The target, a 4Fe-4S ferredoxin iron-sulfur binding domain-containing protein from *Desulfotomaculum nigrificans*: MSKFILFQDEKKCISCRSCQVQCKVNKGLGVGPKPNQIIEVGPVEVNGRLKANYVFLSCFHCDNPWCIAACPNGAIQKREEDGVIFIDQDRCAGCKSCIMACPWSAPQWDARKGKAVKCDLCKDRIDAGLKPACVTACPTNSLRLVRTEDLPDTKRVRFVRELVARGVS
The starting binder, an antibody Fv with a heavy chain (HC) and a light chain (LC): VH: QVQLQQSGAELMNPGASVKISCKSTGYTSRIYLIEWVKQRPGHGLEWMGEIVPLLGLKNHNEKFKGKAIFTADASSNTAYMELSSLTSEDSAVYYCARQPTGTYATLAYWGQGTLVTVSA VL: DVLMTQTPLSLPVSLGDQASISCRSSQTVENKYGYNLLEWYLQKPGQSPKLLIYKGSDRASGVPDRVSGSGSGTDFTLKISRVEAEDLGVYYCFQGEDVPFTFGGGTKLEIK

Predicted structure:
């Protein structure tokens, strides 16, 4: 697992999608690719009232990343110092294998450049002592950058179980 | 459809360790959880814990922390449970189970079970 | 830990009878989306458990209409409207909301 991850306090999320927009602006992306997404879950009826939840989804920077294994050109690499997984744009041949290999399709297709793009935890900002663009953009502080060791595995496993139950893949 | 194939029965000496495998075959998502369940003779079912092979994330029932170690090889769709310092209390049938994608059914797919017998 | 209490422990029946099994949890098993993460399993001798009911009332694939689940929150019931020989075995309820996940103690459905 990476040294840091993005954590969402779902109760604070207002579904404004500023995190999506600022991520795209920071990476210079046009229409199409979304390295992070807010996914609506529900609505369901609970005691006569409709209830919906909004889930933030981005790359998990896995320990055993299938996107790295799937890349024929070695374009997807893991940083040794913090476990961040990124795509070297110069090496990417645009084959889309990483998109197909990831269960969340965290790598996204940038049709304008013919290359894959993905969340890299805003490594250039982190290296400069700044927060990720998505975290900075969140008006309610629902998104936070946290150390992986500080987040209980129980909560992370529950998140995965919910993704499986909803068929998000 | 997903099928879970477990390793065969084991007859073990006290104090030894045993490693049980659970291989997923058929159509499988690359994101899934494997649940481990213990059943002693004359006792009911007991949840031991779980693993997310892609991420290496684990939960243990605290009762089995230190007794059971969960690992996985995501590339072969195989999960493992290692039981250490075996005693007669560890003699049981051990199942792996799995949630289907798109449903809230925690243990819809089951392995055939692996009998572990610890000699007295 | 969520305690799952099943009653009765043994349920002798004649074929064609209605059977009813109760499961009570020590706390709610409703998740944040309003789903009751309560499941029912049948285990026949020498076999793995098989899922019958999930979300409190939804039948798993291949489960006949005579098997039904109901209830919410902490009180749940499994009913079999007309018991057949294939229904005999041990029934377990299970909660999948709170870790550690827990099973009920089991109910043996057997012929009188």
């Amino acid at each position: 697992m990476s040294k840091f991850i993005l954590f969402q306090d779902e109760k604070k999320c207002i579904s404004c999608r500023s995190c999506q927009v600022q991520c795209k602006v920071n990476k210079g992306l046009g229409v199409g690719p979304k390295p992070n997404q807010i996914i609506e879950v529900g609505p369901v009826e609970v005691n006569g009232r409709l209830k919906a939840n909004y889930v933030f989804l981005s790359c998990f920077h896995c320990d055993n990343p299938w996107c790295i294994a799937a890349c024929p050109n070695g374009a997807i690499q893991k940083r040794e110092e913090d476990g961040v997984i990124f795509i070297d744009q110069d090496r990417c041949a645009g084959c889309k294998s990483c998109i197909m290999a990831c269960p969340w399709s965290a790598p996204q297709w940038d049709a304008r450049k013919g290359k894959a793009v993905k969340c890299d935890l805003c490594k250039d900002r982190i290296d400069a002592g700044l927060k990720p663009a998505c975290v900075t953009a969140c008006p309610t502080n629902s998104l936070r950058l946290v150390r992986t060791e500080d987040l209980p595995d129980t909560k992370r496993v529950r998140f995965v179980r919910e993704l499986v139950a909803r068929g998000v893949s | 459809q997903v099928q879970l194939q477990q390793s065969g029965a084991e007859l073990m000496n006290p104090g030894a360790s045993v490693k049980i495998s659970c291989k997923s075959t058929g159509y499988t998502s690359r994101i899934y959880l494997i649940e481990w369940v213990k059943q002693r003779p004359g006792h009911g079912l007991e949840w031991m814990g779980e693993i997310v092979p892609l991420l290496g994330l684990k939960n243990h029932n605290e009762k089995f922390k230190g007794k059971a170690i969960f690992t996985a090889d995501a590339s072969s769709n195989t999960a493992y449970m290692e039981l250490s310092s075996l005693t007669s209390e560890d003699s049981a049938v051990y199942y792996c189970a799995r949630q289907p994608t798109g449903t809230y059914a925690t243990l819809a797919y089951w392995g055939q079970g692996t009998l572990v017998t610890v000699s007295a | 830990d969520v305690l799952m209490t099943q009653t009765p422990l043994s349920l002798p029946v004649s074929l064609g009878d209605q059977a009813s099994i109760s499961c009570r949890s020590s706390q709610t098993v409703e998740n944040k989306y309003g789903y009751n993460l309560l499941e029912w399993y049948l285990q026949k001798p020498g076999q793995s458990p098989k899922l019958l009911i999930y979300k409190g009332s939804d039948r798993a694939s291949g489960v006949p209409d005579r098997v039904s689940g109901s209830g919410s929150g902490t009180d749940f019931t499994l009913k079999i409207s007309r018991v057949e020989a294939e229904d005999l075995g041990v029934y377990y309820c299970f909660q999948g909301e709170d870790v550690p996940f827990t099973f009920g103690g089991g109910t043996k459905l057997e012929i009188k």

Residues were numbered sequentially along each chain. The structures were predicted, and the outcomes were computed from the interfaces in those structures; nothing here was measured.

The site combined several surfaces. A greasy patch was formed by target Phe60, Cys62, Trp66, Pro103 and Trp104. Beside it ran a helix carrying Val157, Val160, Arg161 and Val164, which led into a short tail around Gly167 and Ser169. Further off lay Glu10 and a strand region near Val44.

In the starting model, the HC did most of the work. In CDR-H2, Leu54 and Leu55 sat in the greasy patch, Val52 lay against the helix valines, and Glu50 paired with target Arg161. CDR-H3 ran along the end of the helix, with Gly102 and Thr103 making backbone-to-backbone hydrogen bonds to target Val164 and Ala165. The LC sat at the edge, where Lys32 faced target Glu10, Glu97 faced target Arg158, and Phe101 lay against target Arg161.

The first mutant carried HC Leu54Phe, Thr101Val and Thr103Ser. Together the mutations were predicted to be neutral, and the working design stayed as it was. Leu54, in CDR-H2, had touched target Cys62, Trp66, Pro103 and Trp104; Phe54 kept only the two tryptophans. In CDR-H3, Val101 reached Ser169 as well as Gly167, while Ser103 lost the backbone hydrogen bond to Ala165. Phe54 was probably tolerated because an aromatic ring is also at home among tryptophans.

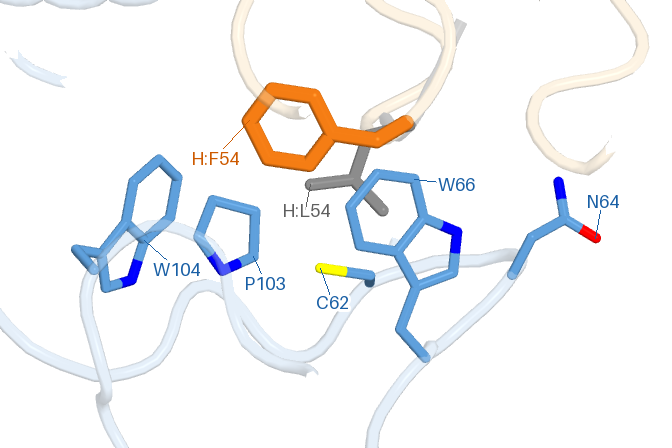
Close-up of HC Leu54Phe with target Cys62, Asn64, Trp66, Pro103 and Trp104; the old side chain is gray, the new one orange and the target's residues blue. Dashes in these pictures mark polar contacts in a single prediction; a bond that most other predictions lack is treated as absent in the text.

The second mutant combined HC Ser29Arg in CDR-H1 with HC Leu57Gly in CDR-H2. This pair was predicted to be tolerated, with no real change from the working design, which was kept. Arg29 gained a hydrogen bond to target Ser169, where Ser29 had made only slight contact. Leu57 had rested on target Arg156 and Val157, and Gly57 gave up nearly all of that. Neighboring Leu55 picked up contacts with Arg156 and Val160, which may have made up for the missing side chain.

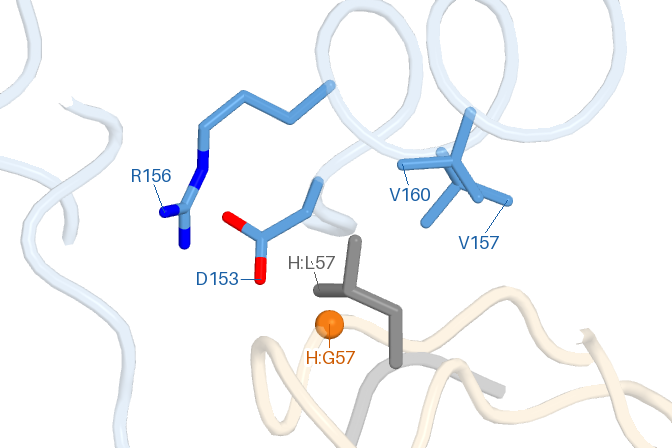
Close-up of HC Leu57Gly with target Asp153, Arg156, Val157 and Val160.

The third mutant repeated HC Leu54Phe and Thr103Ser, this time leaving Thr101 alone. It was neither a better nor a poorer predicted binder, so the working design again stood. Phe54 touched target Cys62 and Trp104 but not Trp66 or Pro103. Ser103 kept the backbone hydrogen bond to Ala165, as might be expected of a bond that does not involve the side chain. Phenylalanine at 54 again looked like an acceptable nonpolar substitute, though not an improvement.

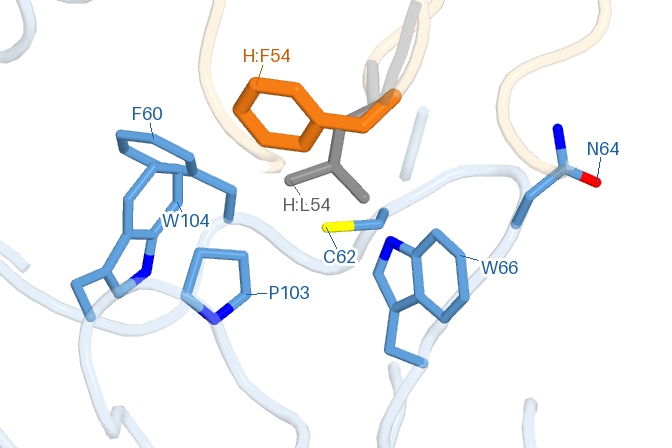
Close-up of HC Leu54Phe with target Phe60, Cys62, Asn64, Trp66, Pro103 and Trp104.

The fourth mutant removed two charged side chains, through HC Arg30Gly in CDR-H1 and LC Glu97Pro in CDR-L3. The pair was predicted to be neutral, and the working design did not change. Arg30 had lain across target Trp66, Ala101 and Pro103, whereas Gly30 only grazed Pro103. Glu97 had made a salt bridge and a backbone hydrogen bond to target Arg158, and Pro97 kept neither. The likely lesson is that these contacts added little to the prediction, however convincing a salt bridge looks on paper.

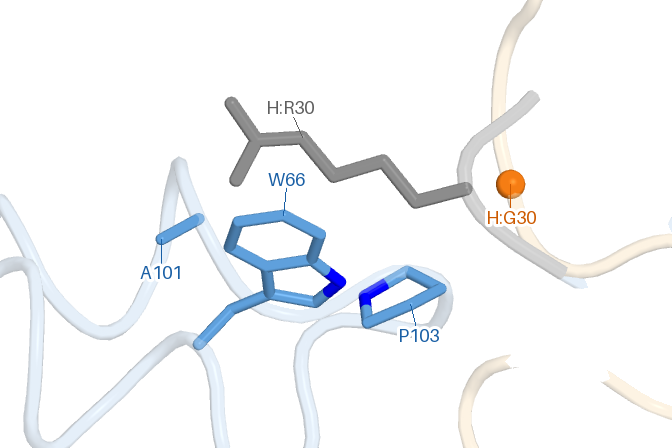
Close-up of HC Arg30Gly with target Trp66, Ala101 and Pro103.

The fifth mutant carried HC Arg30Lys and Ile31Leu, both in CDR-H1, and LC Lys32Glu in CDR-L1. Taken together, they were predicted to be tolerated, and the working design was retained. Lys30 kept the contacts of Arg30 and added a hydrogen bond to the backbone of target Ala101. Leu31 still covered Pro103, Trp104 and Val160, and extended to Leu163, Val164 and Val168. LC Glu32, however, replaced a salt bridge to target Glu10 with two like charges close together. That repulsion should be unfavorable, so it was probably either weak at this edge or offset by the HC contacts.

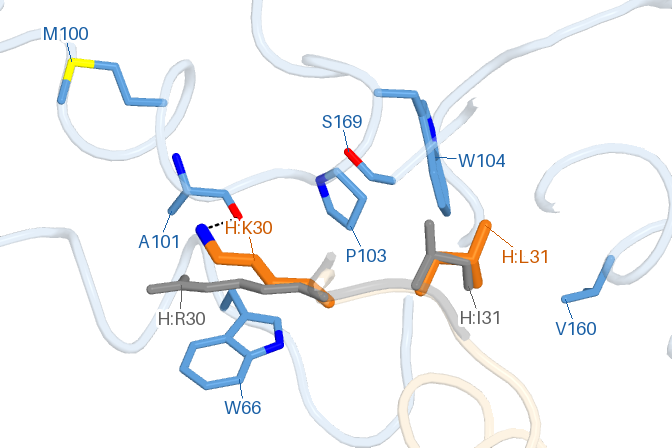
Close-up of HC Arg30Lys and Ile31Leu with target Trp66, Met100, Ala101, Pro103, Trp104, Val160 and Ser169.

The sixth mutant brought together HC Ile31Thr, HC Thr101Arg and LC Gly34Tyr. The combination was predicted to be advantageous, and it became the working design. Thr31 kept only target Pro103 of the four residues Ile31 had touched. In CDR-H3, Arg101 made hydrogen bonds to the backbone of target Gly167 and Ser169, where Thr101 had merely touched Gly167. In CDR-L1, Tyr34 covered target Val44, Val46 and Lys51, which Gly34 had not reached. The new polar and aromatic contacts may have outweighed those lost at 31, but this mutant alone could not divide the credit.

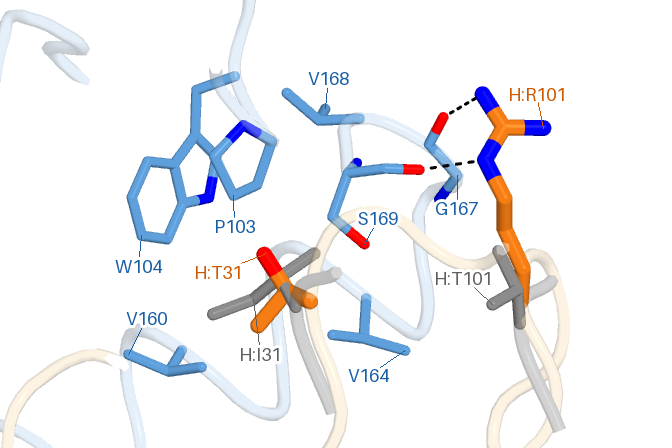
Close-up of HC Ile31Thr and Thr101Arg with target Pro103, Trp104, Val160, Val164, Gly167, Val168 and Ser169.

The seventh mutant changed two of those positions again, with HC Arg101Val and LC Tyr34Gly, and added HC Thr103Ser. It was predicted to be neutral against the new working design, which was kept. Val101 lost the hydrogen bonds to the tail and made only light contact with target Val164 and Gly167. Gly34 gave up the strand contacts, while Ser103 held its backbone hydrogen bond to Ala165. Neither Arg101 nor Tyr34 therefore looked essential, which leaves room for a contribution from Thr31 without proving one.

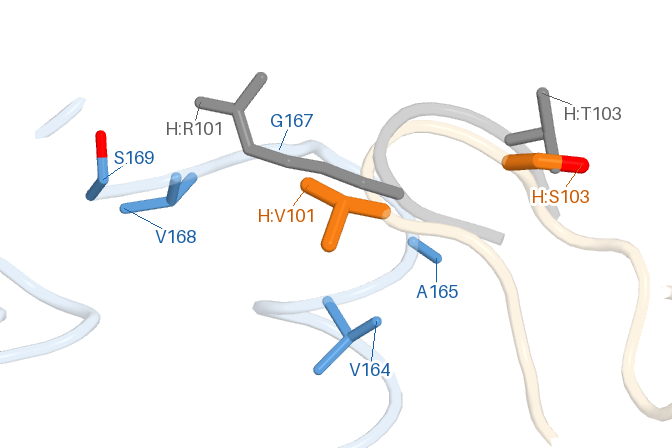
Close-up of HC Arg101Val and Thr103Ser with target Val164, Ala165, Gly167, Val168 and Ser169.

The eighth mutant paired HC Tyr32Lys in CDR-H1 with HC Gly102Asn in CDR-H3. It was a better predicted binder and became the working design. Tyr32 had made no lasting contact with the target; Lys32 lay against target Pro103, Val164 and Ser169. Asn102 preserved the backbone hydrogen bond to Val164 and added contact with Gly167. A plausible reason is that lysine combines a long, greasy stem with a polar end, which suits a place where nonpolar residues meet a polar tail. The two mutations were not separated.

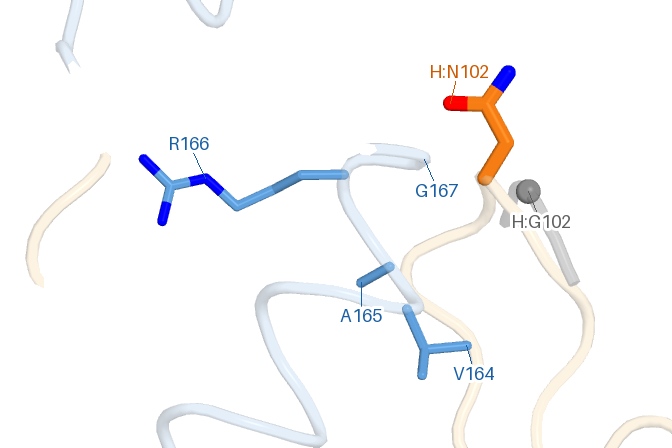
Close-up of HC Gly102Asn with target Val164, Ala165, Arg166 and Gly167.

The ninth mutant carried HC Gln99Glu in CDR-H3 and LC Phe101Thr in CDR-L3. The pair was predicted to be severely damaging, and the working design stayed in place. Gln99 had touched target Arg161 and Val164 and made a hydrogen bond to the backbone of Arg161; Phe101 had lain against the same arginine. The model placed the mutant too uncertainly for its new contacts to be read. A negative charge near Arg161 might have been expected to help, so the old contacts do not explain the size of the loss.

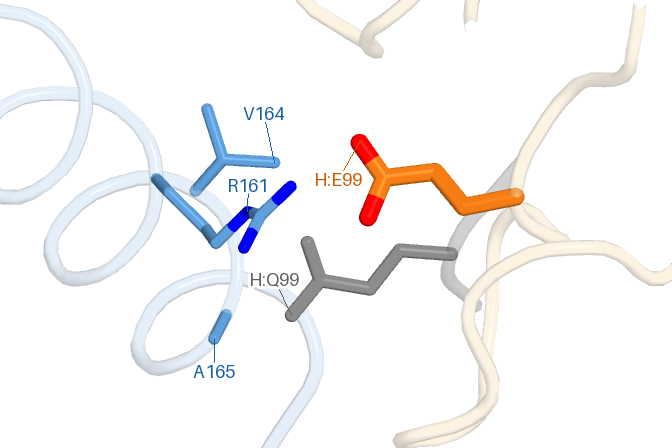
Close-up of HC Gln99Glu with target Arg161, Val164 and Ala165.

The tenth mutant returned HC position 32 to tyrosine, as Lys32Tyr, and brought back HC Leu54Phe. It was a poorer predicted binder, so the working design was kept. Tyr32 still touched target Pro103 and Val164 but lost Ser169. Phe54 lost Trp66 and the backbone hydrogen bond to Asp63, though it kept the one to Asn64. Since Phe54 had been tolerated in two earlier mutants, the loss of Lys32 is the likelier cause, but those tests were made in a different background.

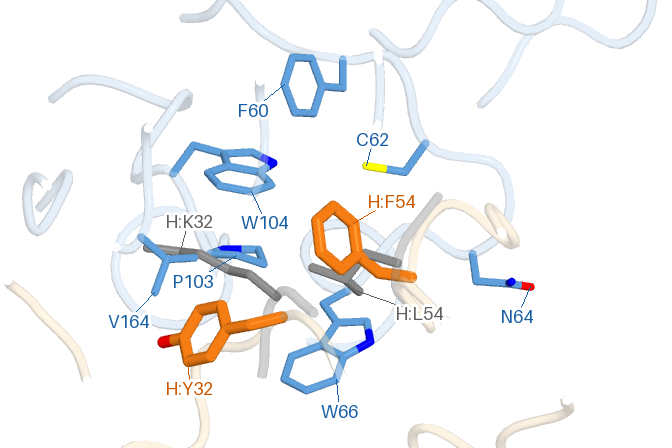
Close-up of HC Leu54Phe and Lys32Tyr with target Phe60, Cys62, Asn64, Trp66, Pro103, Trp104 and Val164.

The eleventh mutant used the same HC pair, Lys32Tyr and Leu54Phe, and added LC Glu97Leu. This trio was predicted to be deleterious, and the working design remained. Here Tyr32 made no lasting contact at all, and Phe54 kept only target Cys62 and Trp104. Leu97 lost both the salt bridge and the backbone hydrogen bond to target Arg158. The HC pair had already been unfavorable without the LC mutation, so Leu97 need not be blamed.

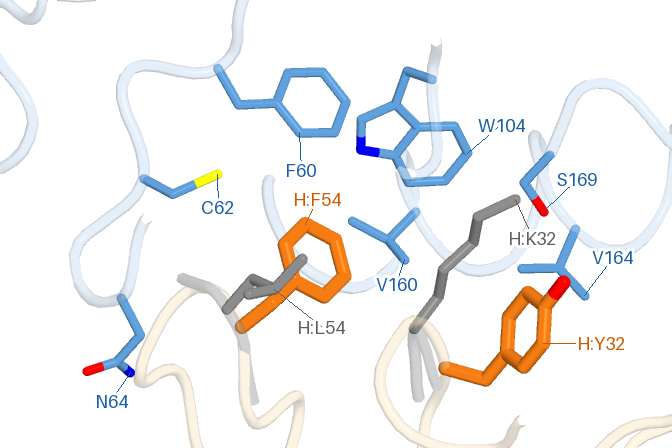
Close-up of HC Leu54Phe and Lys32Tyr with target Phe60, Cys62, Asn64, Trp104, Val160, Val164 and Ser169.

The twelfth mutant carried HC Leu54Lys, Arg101His and Asn102Lys. It was a far poorer predicted binder, and the working design was unchanged. Lys54 still touched target Trp66, Pro103 and Trp104, but lost Cys62 and the backbone hydrogen bond to Asp63. His101 swapped the hydrogen bonds to the tail for simple contact with Gly167, and Lys102 kept the contacts of Asn102. Placing a charge in the greasy patch probably carried a cost, though so many contacts survived that they do not fully account for the large drop.

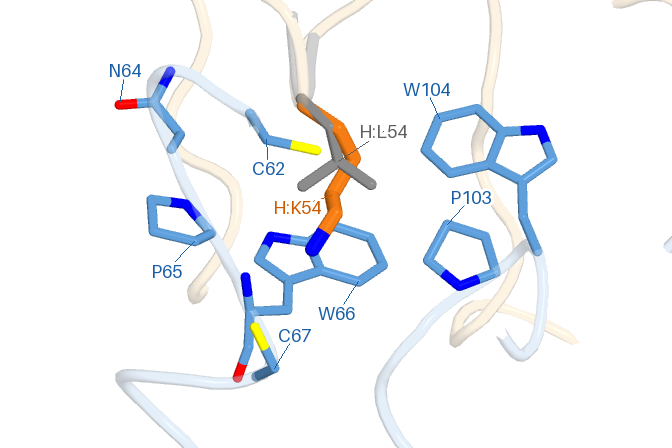
Close-up of HC Leu54Lys with target Cys62, Asn64, Pro65, Trp66, Cys67, Pro103 and Trp104.

The thirteenth mutant made two CDR-H1 changes, HC Arg30Val and HC Leu33Tyr. Together they were predicted to be strongly deleterious, and the working design stood. Val30 kept target Trp66 but lost Pro103. Tyr33 still touched Arg161, yet nearby Gln99 lost its hydrogen bond to the backbone of that residue. Losing the charge at 30 is a weak explanation, because Gly30 had been tolerated earlier. The bulkier Tyr33 may have disturbed its neighbors, but the pair was never split.

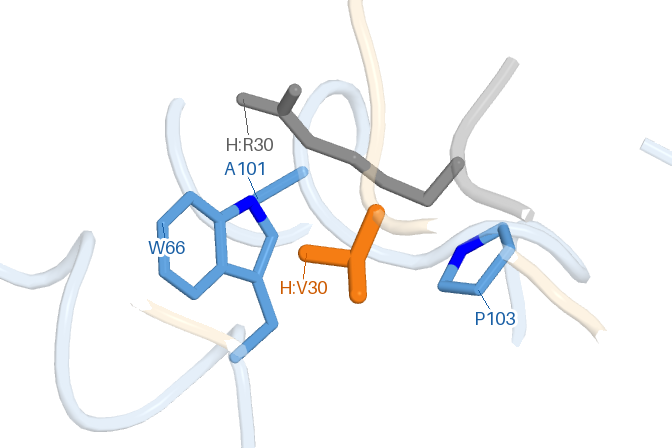
Close-up of HC Arg30Val with target Trp66, Ala101 and Pro103.

The fourteenth mutant joined HC Leu55His in CDR-H2 to HC Asn102Phe in CDR-H3. The mutations were predicted to be highly damaging, and the working design was kept. Leu55 had nestled against target Phe60 and Cys62, while Asn102 had held Val164 through its backbone and touched Gly167. No trustworthy placement came out of the model, so the new contacts are unknown. Polar histidine was probably a poor replacement for leucine in such a greasy spot, but Phe102 could equally have done the harm.

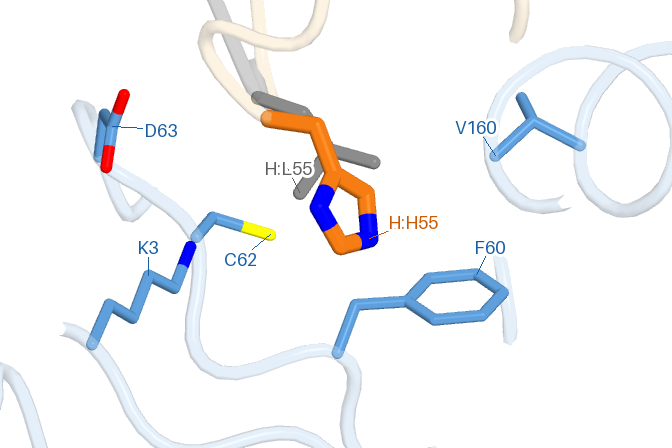
Close-up of HC Leu55His with target Lys3, Phe60, Cys62, Asp63 and Val160.

The fifteenth mutant carried HC Leu33Pro in CDR-H1 and HC Asn102Tyr in CDR-H3. It, too, was a far poorer predicted binder, leaving the working design in place. Leu33 had rested on target Arg161, and Asn102 had bridged Val164 and Gly167. The predicted placement was again too unsure to interpret. Tyrosine is much larger than asparagine and may not have fitted beside the helix end, but proline can also disturb a loop, and the two effects cannot be told apart.

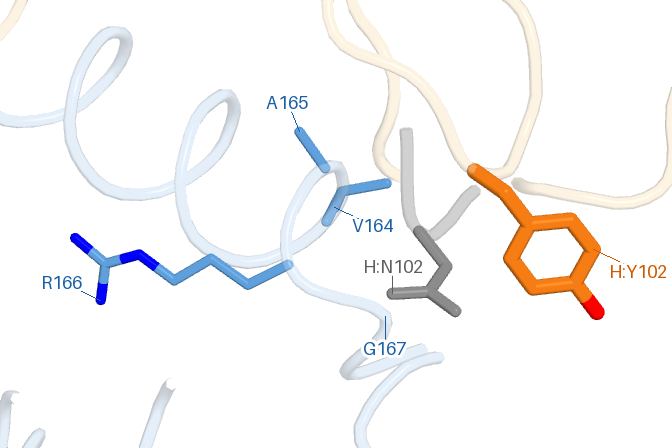
Close-up of HC Asn102Tyr with target Val164, Ala165, Arg166 and Gly167.

The sixteenth mutant combined HC Gln99Met in CDR-H3 with LC Glu97Ser in CDR-L3. It was predicted to be beneficial and became the working design. Met99 gave up the hydrogen bond to the backbone of target Arg161, but kept touching Arg161 and Val164 and added Ala165. Ser97 made no lasting contact, so the salt bridge to target Arg158 was gone. A flexible, nonpolar methionine probably suited the valine and alanine better than glutamine did, although Ser97 was not tested separately.

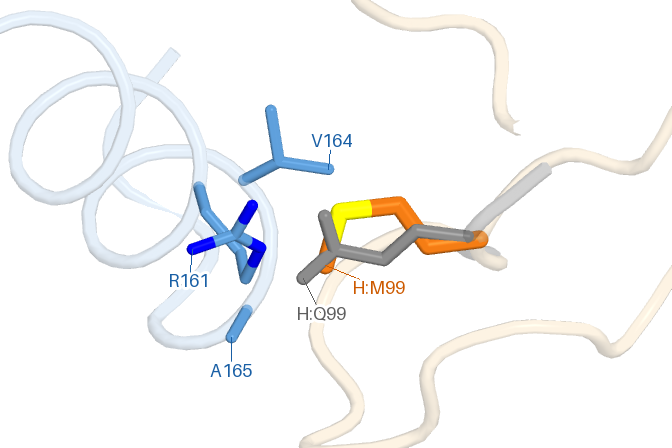
Close-up of HC Gln99Met with target Arg161, Val164 and Ala165.

That mutant was the overall best, and it was predicted to be a far better binder than the starting design. It carried HC Ile31Thr, Tyr32Lys, Gln99Met, Thr101Arg and Gly102Asn, with LC Gly34Tyr and Glu97Ser: VH: QVQLQQSGAELMNPGASVKISCKSTGYTSRTKLIEWVKQRPGHGLEWMGEIVPLLGLKNHNEKFKGKAIFTADASSNTAYMELSSLTSEDSAVYYCARMPRNTYATLAYWGQGTLVTVSA VL: DVLMTQTPLSLPVSLGDQASISCRSSQTVENKYYYNLLEWYLQKPGQSPKLLIYKGSDRASGVPDRVSGSGSGTDFTLKISRVEAEDLGVYYCFQGSDVPFTFGGGTKLEIK

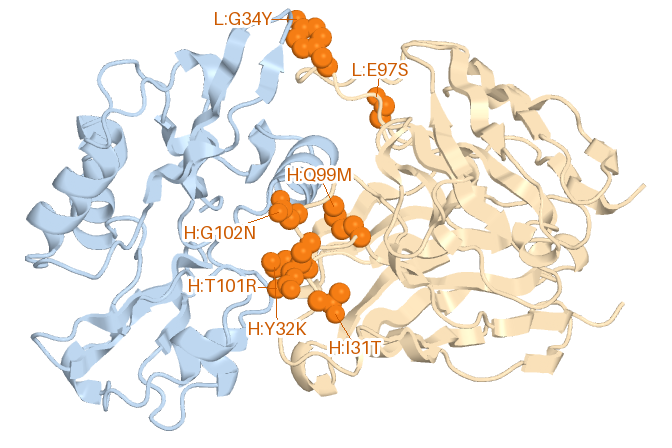
The whole final complex, with the target pale blue, the binder pale orange and the side chains that differ from the start shown as orange spheres.

What, then, did this target want from a binder? The predictions favored a nonpolar CDR-H2 tip. HC Leu54 and Leu55 filled the patch around target Phe60, Cys62, Trp66 and Pro103. Phenylalanine was tolerated at 54 in the early background, whereas lysine at 54 and histidine at 55 appeared only in mutants that fared far worse. Beside them, Val52 met the helix valines and Glu50 paired with target Arg161; neither was varied.

At HC 32, the predictions favored lysine, which in the final model touched target Pro103, Trp104 and Val164 and made hydrogen bonds to Ser169. Both mutants that returned it to tyrosine did worse, though each also carried Phe54. At HC 99, a flexible nonpolar side chain looked best, while glutamate appeared in a failed pair. HC 102 seemed to want something small, glycine or asparagine; lysine, phenylalanine and tyrosine there all came in combinations that fell sharply. HC Leu33 was best left alone, since tyrosine and proline also fell in such company.

Other positions were more forgiving. HC 30 accepted glycine or lysine, HC 101 accepted valine, and HC 103 accepted serine. The LC salt bridges to target Glu10 and Arg158 could be lost without a clear penalty, so edge charges deserved less attention than the greasy center. Most mutations were tested in company, so these are leanings of the predictions, to be checked one change at a time.